The surface this binder covered was largely helical, with exposed aromatic and aliphatic side chains among glutamates, lysines and serines. It belonged to the retrovirus-related Pol polyprotein from transposon TNT 1-94 of Hibiscus trionum.

Here is the target: MKTKFEGIARVKRPTLQALRRDFEILKMKTSETIIEYFARVMSTSNKMRSNGEQMKDVTIVEKILRMLTEKFNYVVVSIEESKDIDALTIDGLQSSLIVHERKFHKL

And the starting minibinder, of 71 residues: MLSERLKRVIKKNAREARKKYGDEGYKAFRESSFEVIKKLYKEDLEARGIDSDEAIKELAREFKEVFAEAQ

Modelled complex:
């Protein structure tokens, strides 16, 4: 086994704190598809989990719902009024939002 | 079944779709919003063990009324 690689090793700053800031500022971009938006959210969330964050799926669902673009407001309100948000899966939410997006994509 | 708050949000999103894409956008929004809300309500009712058929017929009537008012 080689000892250390000399000259390039650095003590890393806390990566989780930077990831938490990235997660806080995430929002869906105007031109972004649902698939792209969810991919960015899950990329940051998975990195946070790998770095020790105990992040529940419901926290991710709540973030997604809060930061969707305005054309999805009717979906957000529907979920708030009719569903147990703790029972809503990330995949289930993505599936519902893609139904909307597909109808509009043909325009 | 649709609350007054939800009806207002549906109408607002429908107007935004019409503004952006014209009458084709309005039609697309009517169809997509019904499919999305139908899916959400059906899943919720069936998870509770409630037969969804009559609720979905009522939802369809309410959607017709909401979108007739927007004409």
């Amino acid at each position: 086994m080689k000892t250390k690689f000399e000259g390039i090793a650095r003590v890393k700053r806390p990566t989780l704190q930077a990831l938490r800031r990235d997660f806080e500022i995430l929002k869906m971009k105007t031109s972004e598809t649902i698939i792209e938006y969810f991919a960015r959210v899950m990329s940051t969330s998975n990195k946070m989990r790998s770095n020790g964050e105990q992040m529940k799926d419901v926290t991710i669902v709540e973030k997604i719902l809060r930061m969707l673009t305005e054309k999805f407001n009717y979906v957000v309100v529907s979920i708030e009024e009719s569903k147990d948000i703790d029972a809503l899966t990330i995949d289930g939410l993505q599936s519902s939002l893609i139904v909307h997006e597909r109808k509009f994509h043909k325009l | 079944m649709l609350s007054e708050r939800l009806k207002r949000v549906i109408k607002k999103n429908a107007r935004e779709a019409r503004k952006k894409y014209g009458d084709e956008g309005y039609k697309a929004f009517r169809e997509s919003s019904f499919e999305v809300i139908k899916k959400l309500y059906k899943e919720d009712l069936e998870a509770r063990g409630i037969d969804s058929d009559e609720a979905i017929k009522e939802l369809a009537r309410e959607f017709k009324e909401v979108f007739a008012e927007a004409q």

Every structure and binding effect was computed, and none was measured. A script chose the replacements, always applying them to the best design so far, the incumbent. As we go, residues numbered below 70 are the binder's, and the rest are the target's.

## Candidate 1

We began on helix 2 with Ala28His and Glu35Asp. Ala28 had rested against the target's Phe104, while Glu35 grazed Val99 and Lys103. The bottom line: much poorer predicted binding.

His28 hydrogen-bonded to the Lys103 backbone and Asp35 formed a salt bridge with that lysine, but positions 17, 21 and 28 all lost Phe104. The polar gains probably could not repay that lost packing.

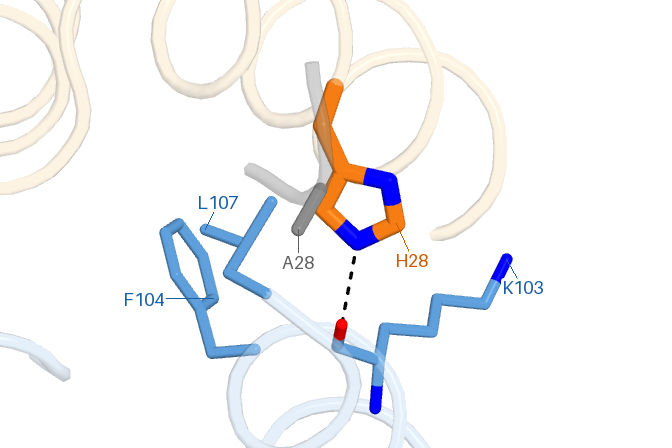
Ala28His beside Lys103, Phe104 and Leu107, with the old side chain gray, the new one orange and target residues blue. Only one of the repeated predictions is pictured each time, with dashes for its possible hydrogen bonds; the text goes by what most predictions agree on, which may be fewer bonds.

## Candidate 2

Next came Arg5Glu, Leu6Met, Ala17Ser and Phe29Val. On helix 1, Arg5 had paired with Glu80 and Glu81, and Leu6 touched Tyr74, Val77 and Ser78. Ala17 and Phe29 both met Phe104. Once these were introduced, the modelled interaction weakened sharply.

No reliable pose emerged, though charge repulsion at position 5 was a plausible contributor.

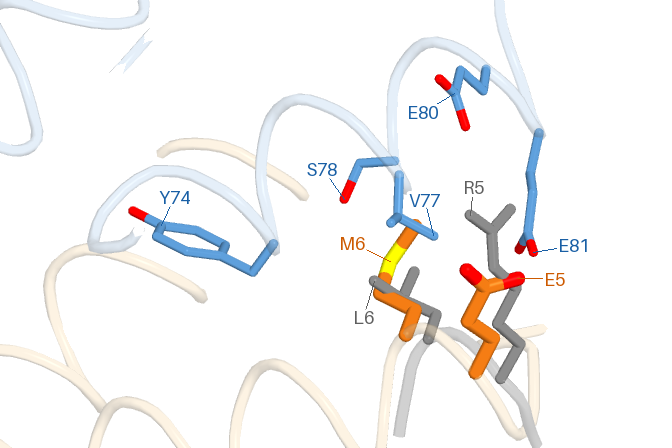
Leu6Met and Arg5Glu overlaid on the incumbent's pose, near Val77, Glu80 and Glu81.

## Candidate 3

Leu6Phe and Ile10Tyr changed helix 1 near Tyr74, while Leu40Gln and Asp44His changed helix 2, where Leu40 had leaned on Ile79 and Lys83 and Asp44 skimmed Ser82. Compared with the incumbent, the set was predicted to reduce affinity greatly.

The binder could not be placed confidently. Crowding by new rings, or losing a hydrophobic leucine, may have mattered.

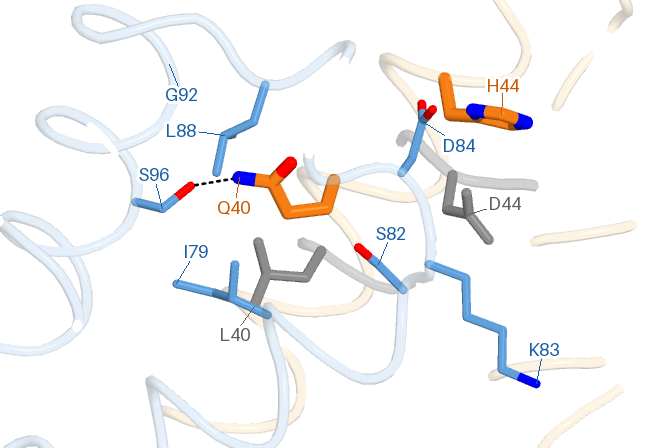
Leu40Gln and Asp44His near Ile79, Ser82 and Lys83.

## Candidate 4

This one combined Leu6His, Val9Gln, Glu24Arg and Val36Ile. Leu6, Val9 and Val36 had all contacted Tyr74, while Glu24 hardly reached Leu107. Following these replacements, the binder was expected to bind far more weakly.

His6 hydrogen-bonded to Ser78, Gln9 kept Val77, and Ile36 met Val75, Ile79 and Ser96. All three had left Tyr74, a likely cost, and Arg5 lost its bridge to Glu80.

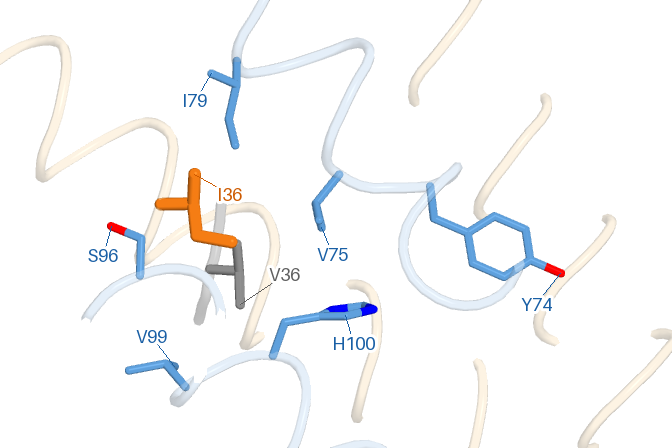
Val36Ile among Tyr74, Val75, Ile79 and Ser96.

## Candidate 5

Leu6His returned with Glu35Gln, altering the leucine against Tyr74, Val77 and Ser78 and the glutamate near Lys103. Modelled with the target, this variant seemed a much weaker binder.

Its pose was uncertain, but polar histidine may have suited leucine's largely hydrophobic site poorly.

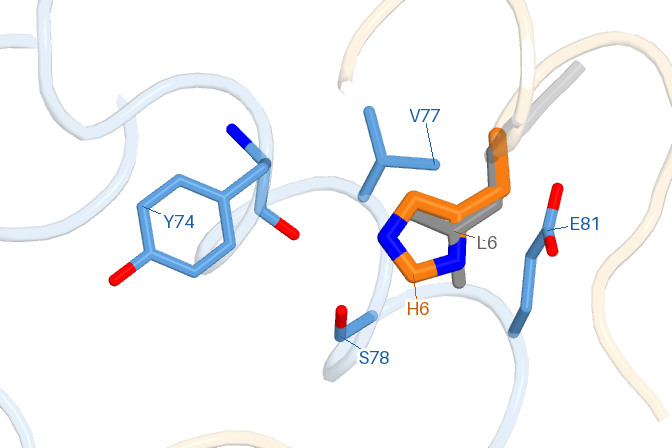
Leu6His overlaid on the incumbent's pose, beside Tyr74, Val77 and Ser78.

## Candidate 6

Ile10Phe, Glu24Val, Glu35Trp and Asp44Ser changed residues that had only brushed Tyr74, Leu107, Val99 and Ser82, respectively. The predicted result was far poorer binding.

There was no dependable pose, and those faint original contacts did not explain the loss.

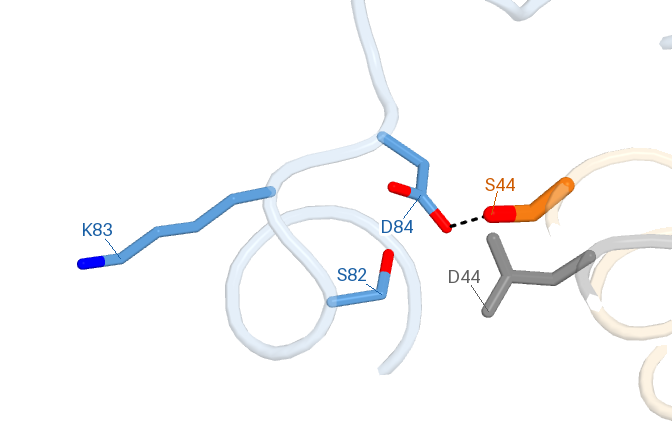
Asp44Ser beside Ser82, Lys83 and Asp84.

## Candidate 7

Still on the starting design came Asn13Gln, Ala28Val, Ser32Ala and Lys39Met. Asn13, on helix 1, had hydrogen-bonded to the Glu70 and Tyr74 backbones. Along helix 2, Ala28 touched Phe104, Ser32 met His100 and Lys103, and Lys39 hydrogen-bonded to Ser96. Once these were in, the computed interaction strengthened, and this became the incumbent.

Gln13 added a bond to the Lys71 backbone. Val28 spanned Lys103, Phe104 and Leu107, Ala32 met Lys103 and Phe104, and Met39 lay against Ser96 and Val99. Broader nonpolar packing probably helped, although no replacement was tested alone.

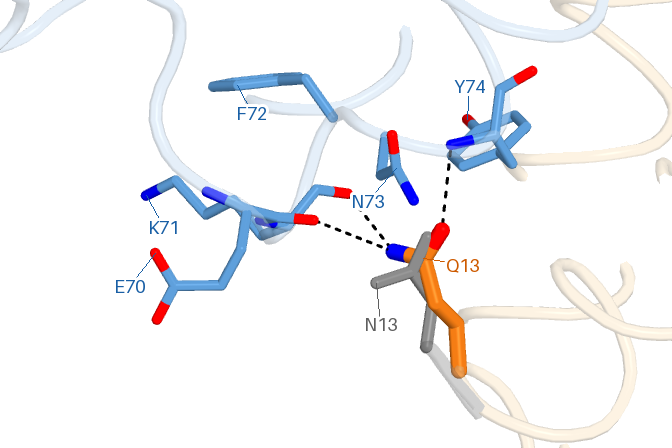
Asn13Gln alongside Glu70, Lys71 and Tyr74.

## Candidate 8

Tyr21Gln and Ala32Leu followed. Tyr21, on helix 1, had covered Phe104 and Leu107, and Ala32 adjoined Lys103 and Phe104. Against the incumbent, the pair was predicted to cut affinity steeply.

Gln21 scarcely reached Leu107. Leu32 added His100, but neighbouring Val28 lost Lys103 and Phe104. Removing a ring and adding bulk nearby may both have loosened this patch.

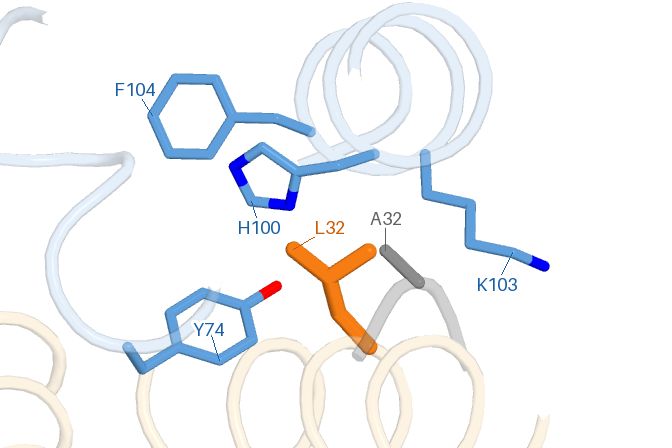
Ala32Leu among His100, Lys103 and Phe104.

## Candidate 9

Here we had Gln13Ile, Glu24Phe, Val28Tyr and Glu35Asp. Gln13 had bonded to the target's backbone, Glu24 and Val28 shared Leu107, and Glu35 touched Val99. Afterwards, the binder was predicted to bind much more weakly.

No trustworthy pose resulted. Tyrosine, like histidine earlier, was perhaps too large for position 28.

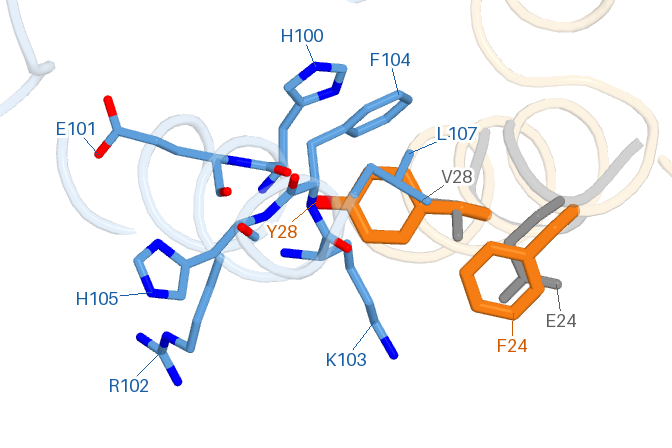
Val28Tyr and Glu24Phe overlaid on the incumbent's pose, near Lys103, Phe104 and Leu107.

## Candidate 10

Ala32Asn and Glu35Arg altered helix 2 where the alanine met Lys103 and Phe104 and the glutamate met Val99. In the modelled complex, this variant looked far weaker.

Asn32 kept only Lys103, and Arg35 put a positive charge beside that lysine. Repulsion and thinner packing were likely causes.

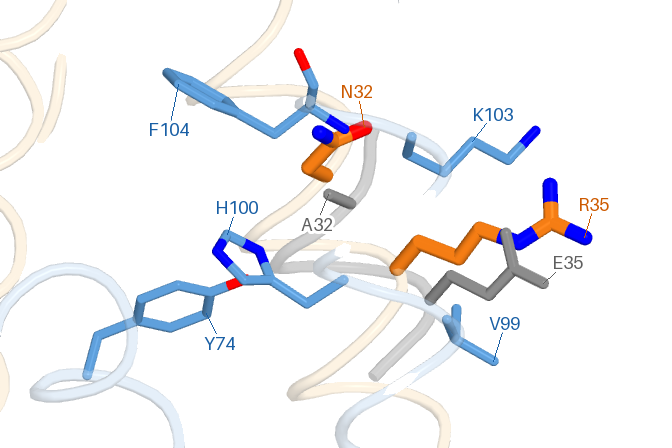
Ala32Asn and Glu35Arg near Val99, Lys103 and Phe104.

## Candidate 11

Gln13Ala and Asp44Ala shortened the glutamine bonded to the Glu70, Lys71 and Tyr74 backbones and an aspartate skirting Asp84. The bottom line: predicted binding was essentially unaffected, and the incumbent stayed.

Ala13 made no lasting contact, and Ala44 grazed Asp84 and Ala87. Either the glutamine's bonds were dispensable, or gains elsewhere, including Glu43 bonding to Thr89, compensated.

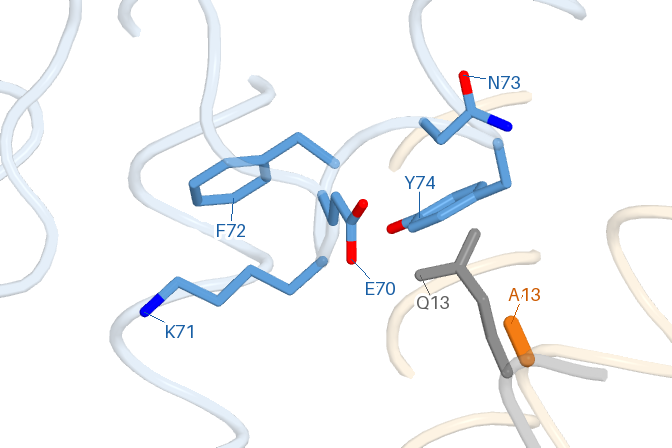
Gln13Ala alongside Glu70, Lys71 and Tyr74.

## Candidate 12

Then came Arg5Gln, Phe29Trp, Ile37Thr and Met39Arg. Arg5 had paired with Glu80, Phe29 and Ile37 shared Tyr74, and Met39 touched Ser96 and Val99. With these introduced, the computed interaction weakened greatly.

The pose was unresolved, so disturbed packing around Tyr74 was only a guess.

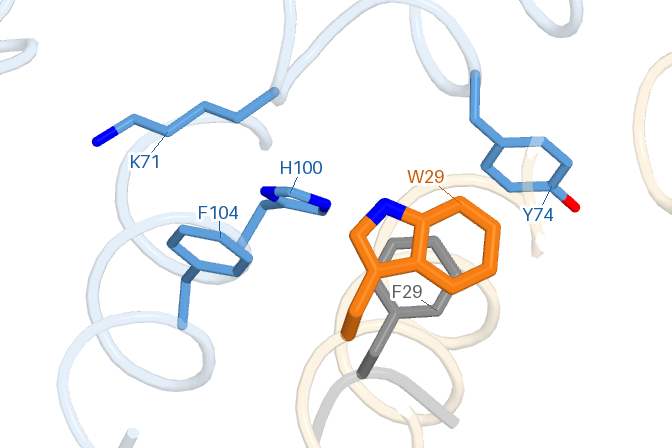
Phe29Trp among Tyr74, His100 and Phe104.

## Candidate 13

Ser3Gln changed a loop residue hydrogen-bonded to Glu81, and Ile37Pro changed a helix 2 contact with Tyr74. Compared with the incumbent, they were predicted to lower affinity severely.

No convincing placement emerged. Proline, lacking a backbone amide hydrogen, may have disrupted the helix.

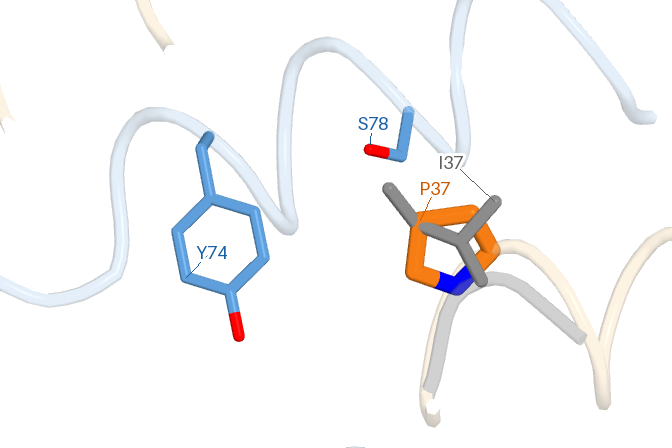
Ile37Pro beside Tyr74 and Ser78.

## Candidate 14

Leu6Val came with Asp44Met. Leu6 had touched Tyr74, Val77 and Ser78, while Asp44 only skimmed Ser82, Lys83 and Asp84. Following these replacements, the binder was predicted to bind more strongly, and both were carried forward.

Val6 met Val77 and Glu81, and Met44 settled against Ser82, Asp84, Ala87 and Leu88. Trading a negative charge near Asp84 for a long nonpolar chain plausibly helped, though valine's share could not be separated.

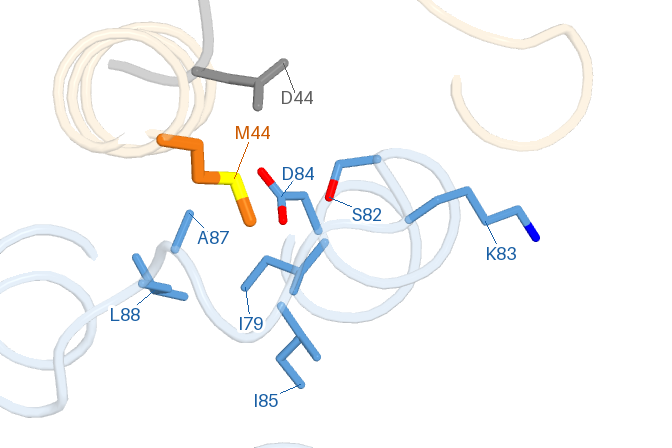
Asp44Met among Ser82, Asp84, Ala87 and Leu88.

## Candidate 15

Arg5Leu and Val9Leu took us back to helix 1, where Arg5 had bridged to Glu80 and Glu81 and Val9 touched Tyr74 and Val77. Modelled with the target, the variant seemed about as good a binder, and it was not kept.

Leu5 retained Val77 and Glu81, and Leu9 added Asn73. Perhaps the salt bridges contributed little, or packing offset their loss.

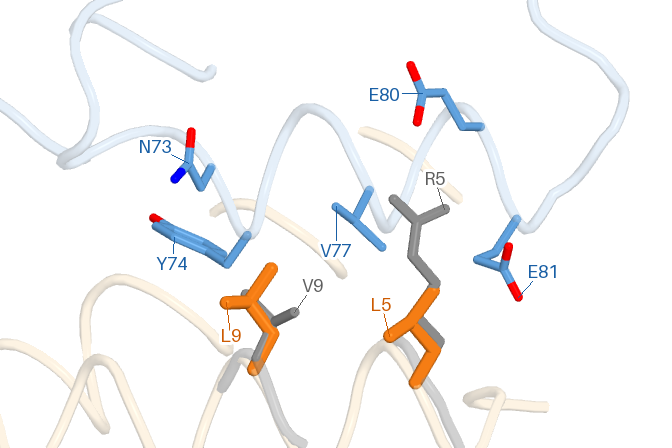
Arg5Leu and Val9Leu near Asn73, Val77, Glu80 and Glu81.

## Candidate 16

Phe29Met, Met39Leu, Glu43Leu and Ala47Ile all lay on helix 2. Phe29 had touched Tyr74 and Phe104, Met39 spanned Ser95, Ser96 and Val99, Glu43 hydrogen-bonded to Thr89, and Ala47 met Ala87. The upshot: little change in predicted binding, so the incumbent stood.

Met29 kept both aromatic partners, Leu39 lost Val99, Leu43 met Gly92, and Ile47 added Thr89. Gains and losses may have cancelled.

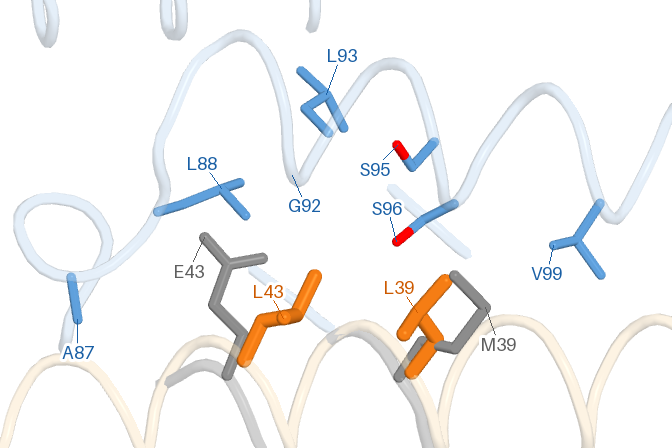
Glu43Leu and Met39Leu near Gly92, Ser95, Ser96 and Val99.

## The design and its target

The overall best was candidate 14, predicted to bind far better than the start. It carried Leu6Val, Asn13Gln, Ala28Val, Ser32Ala, Lys39Met and Asp44Met.

Its sequence: MLSERVKRVIKKQAREARKKYGDEGYKVFREASFEVIKMLYKEMLEARGIDSDEAIKELAREFKEVFAEAQ

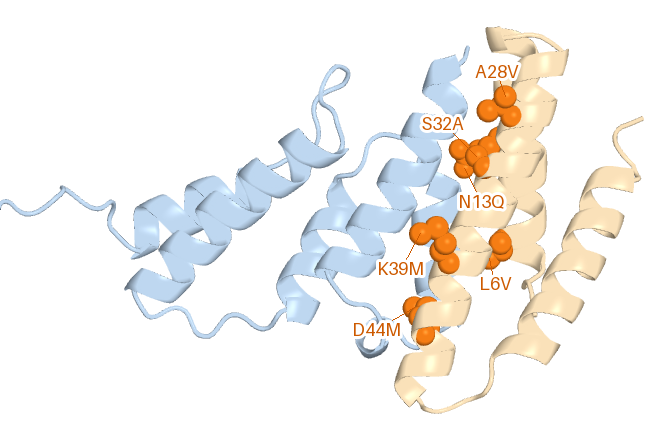
The final complex, with the target pale blue, the binder pale orange and side chains that differ from the start as orange spheres.

So what did this target want? Because replacements came in groups, these lessons are inferences. The predictions favored nonpolar cover for two target rings: Tyr74, through binder positions 9, 29, 36 and 37, and Phe104, through Tyr21, a compact valine at 28, phenylalanine or methionine at 29, and a small alanine at 32. They also favored methionine or leucine at 39 near Ser96, methionine at 44 reaching Ala87 and Leu88, and valine or leucine at 6 against Val77. The polar contacts at 5, 13 and 43 appeared negotiable.

They disfavored designs with rings at 6 or 28, larger residues at 32, proline within helix 2, or like charges facing Glu80, Glu81 or Lys103. Above all, they favored keeping Tyr74 and Phe104 covered over gaining a hydrogen bond at their expense.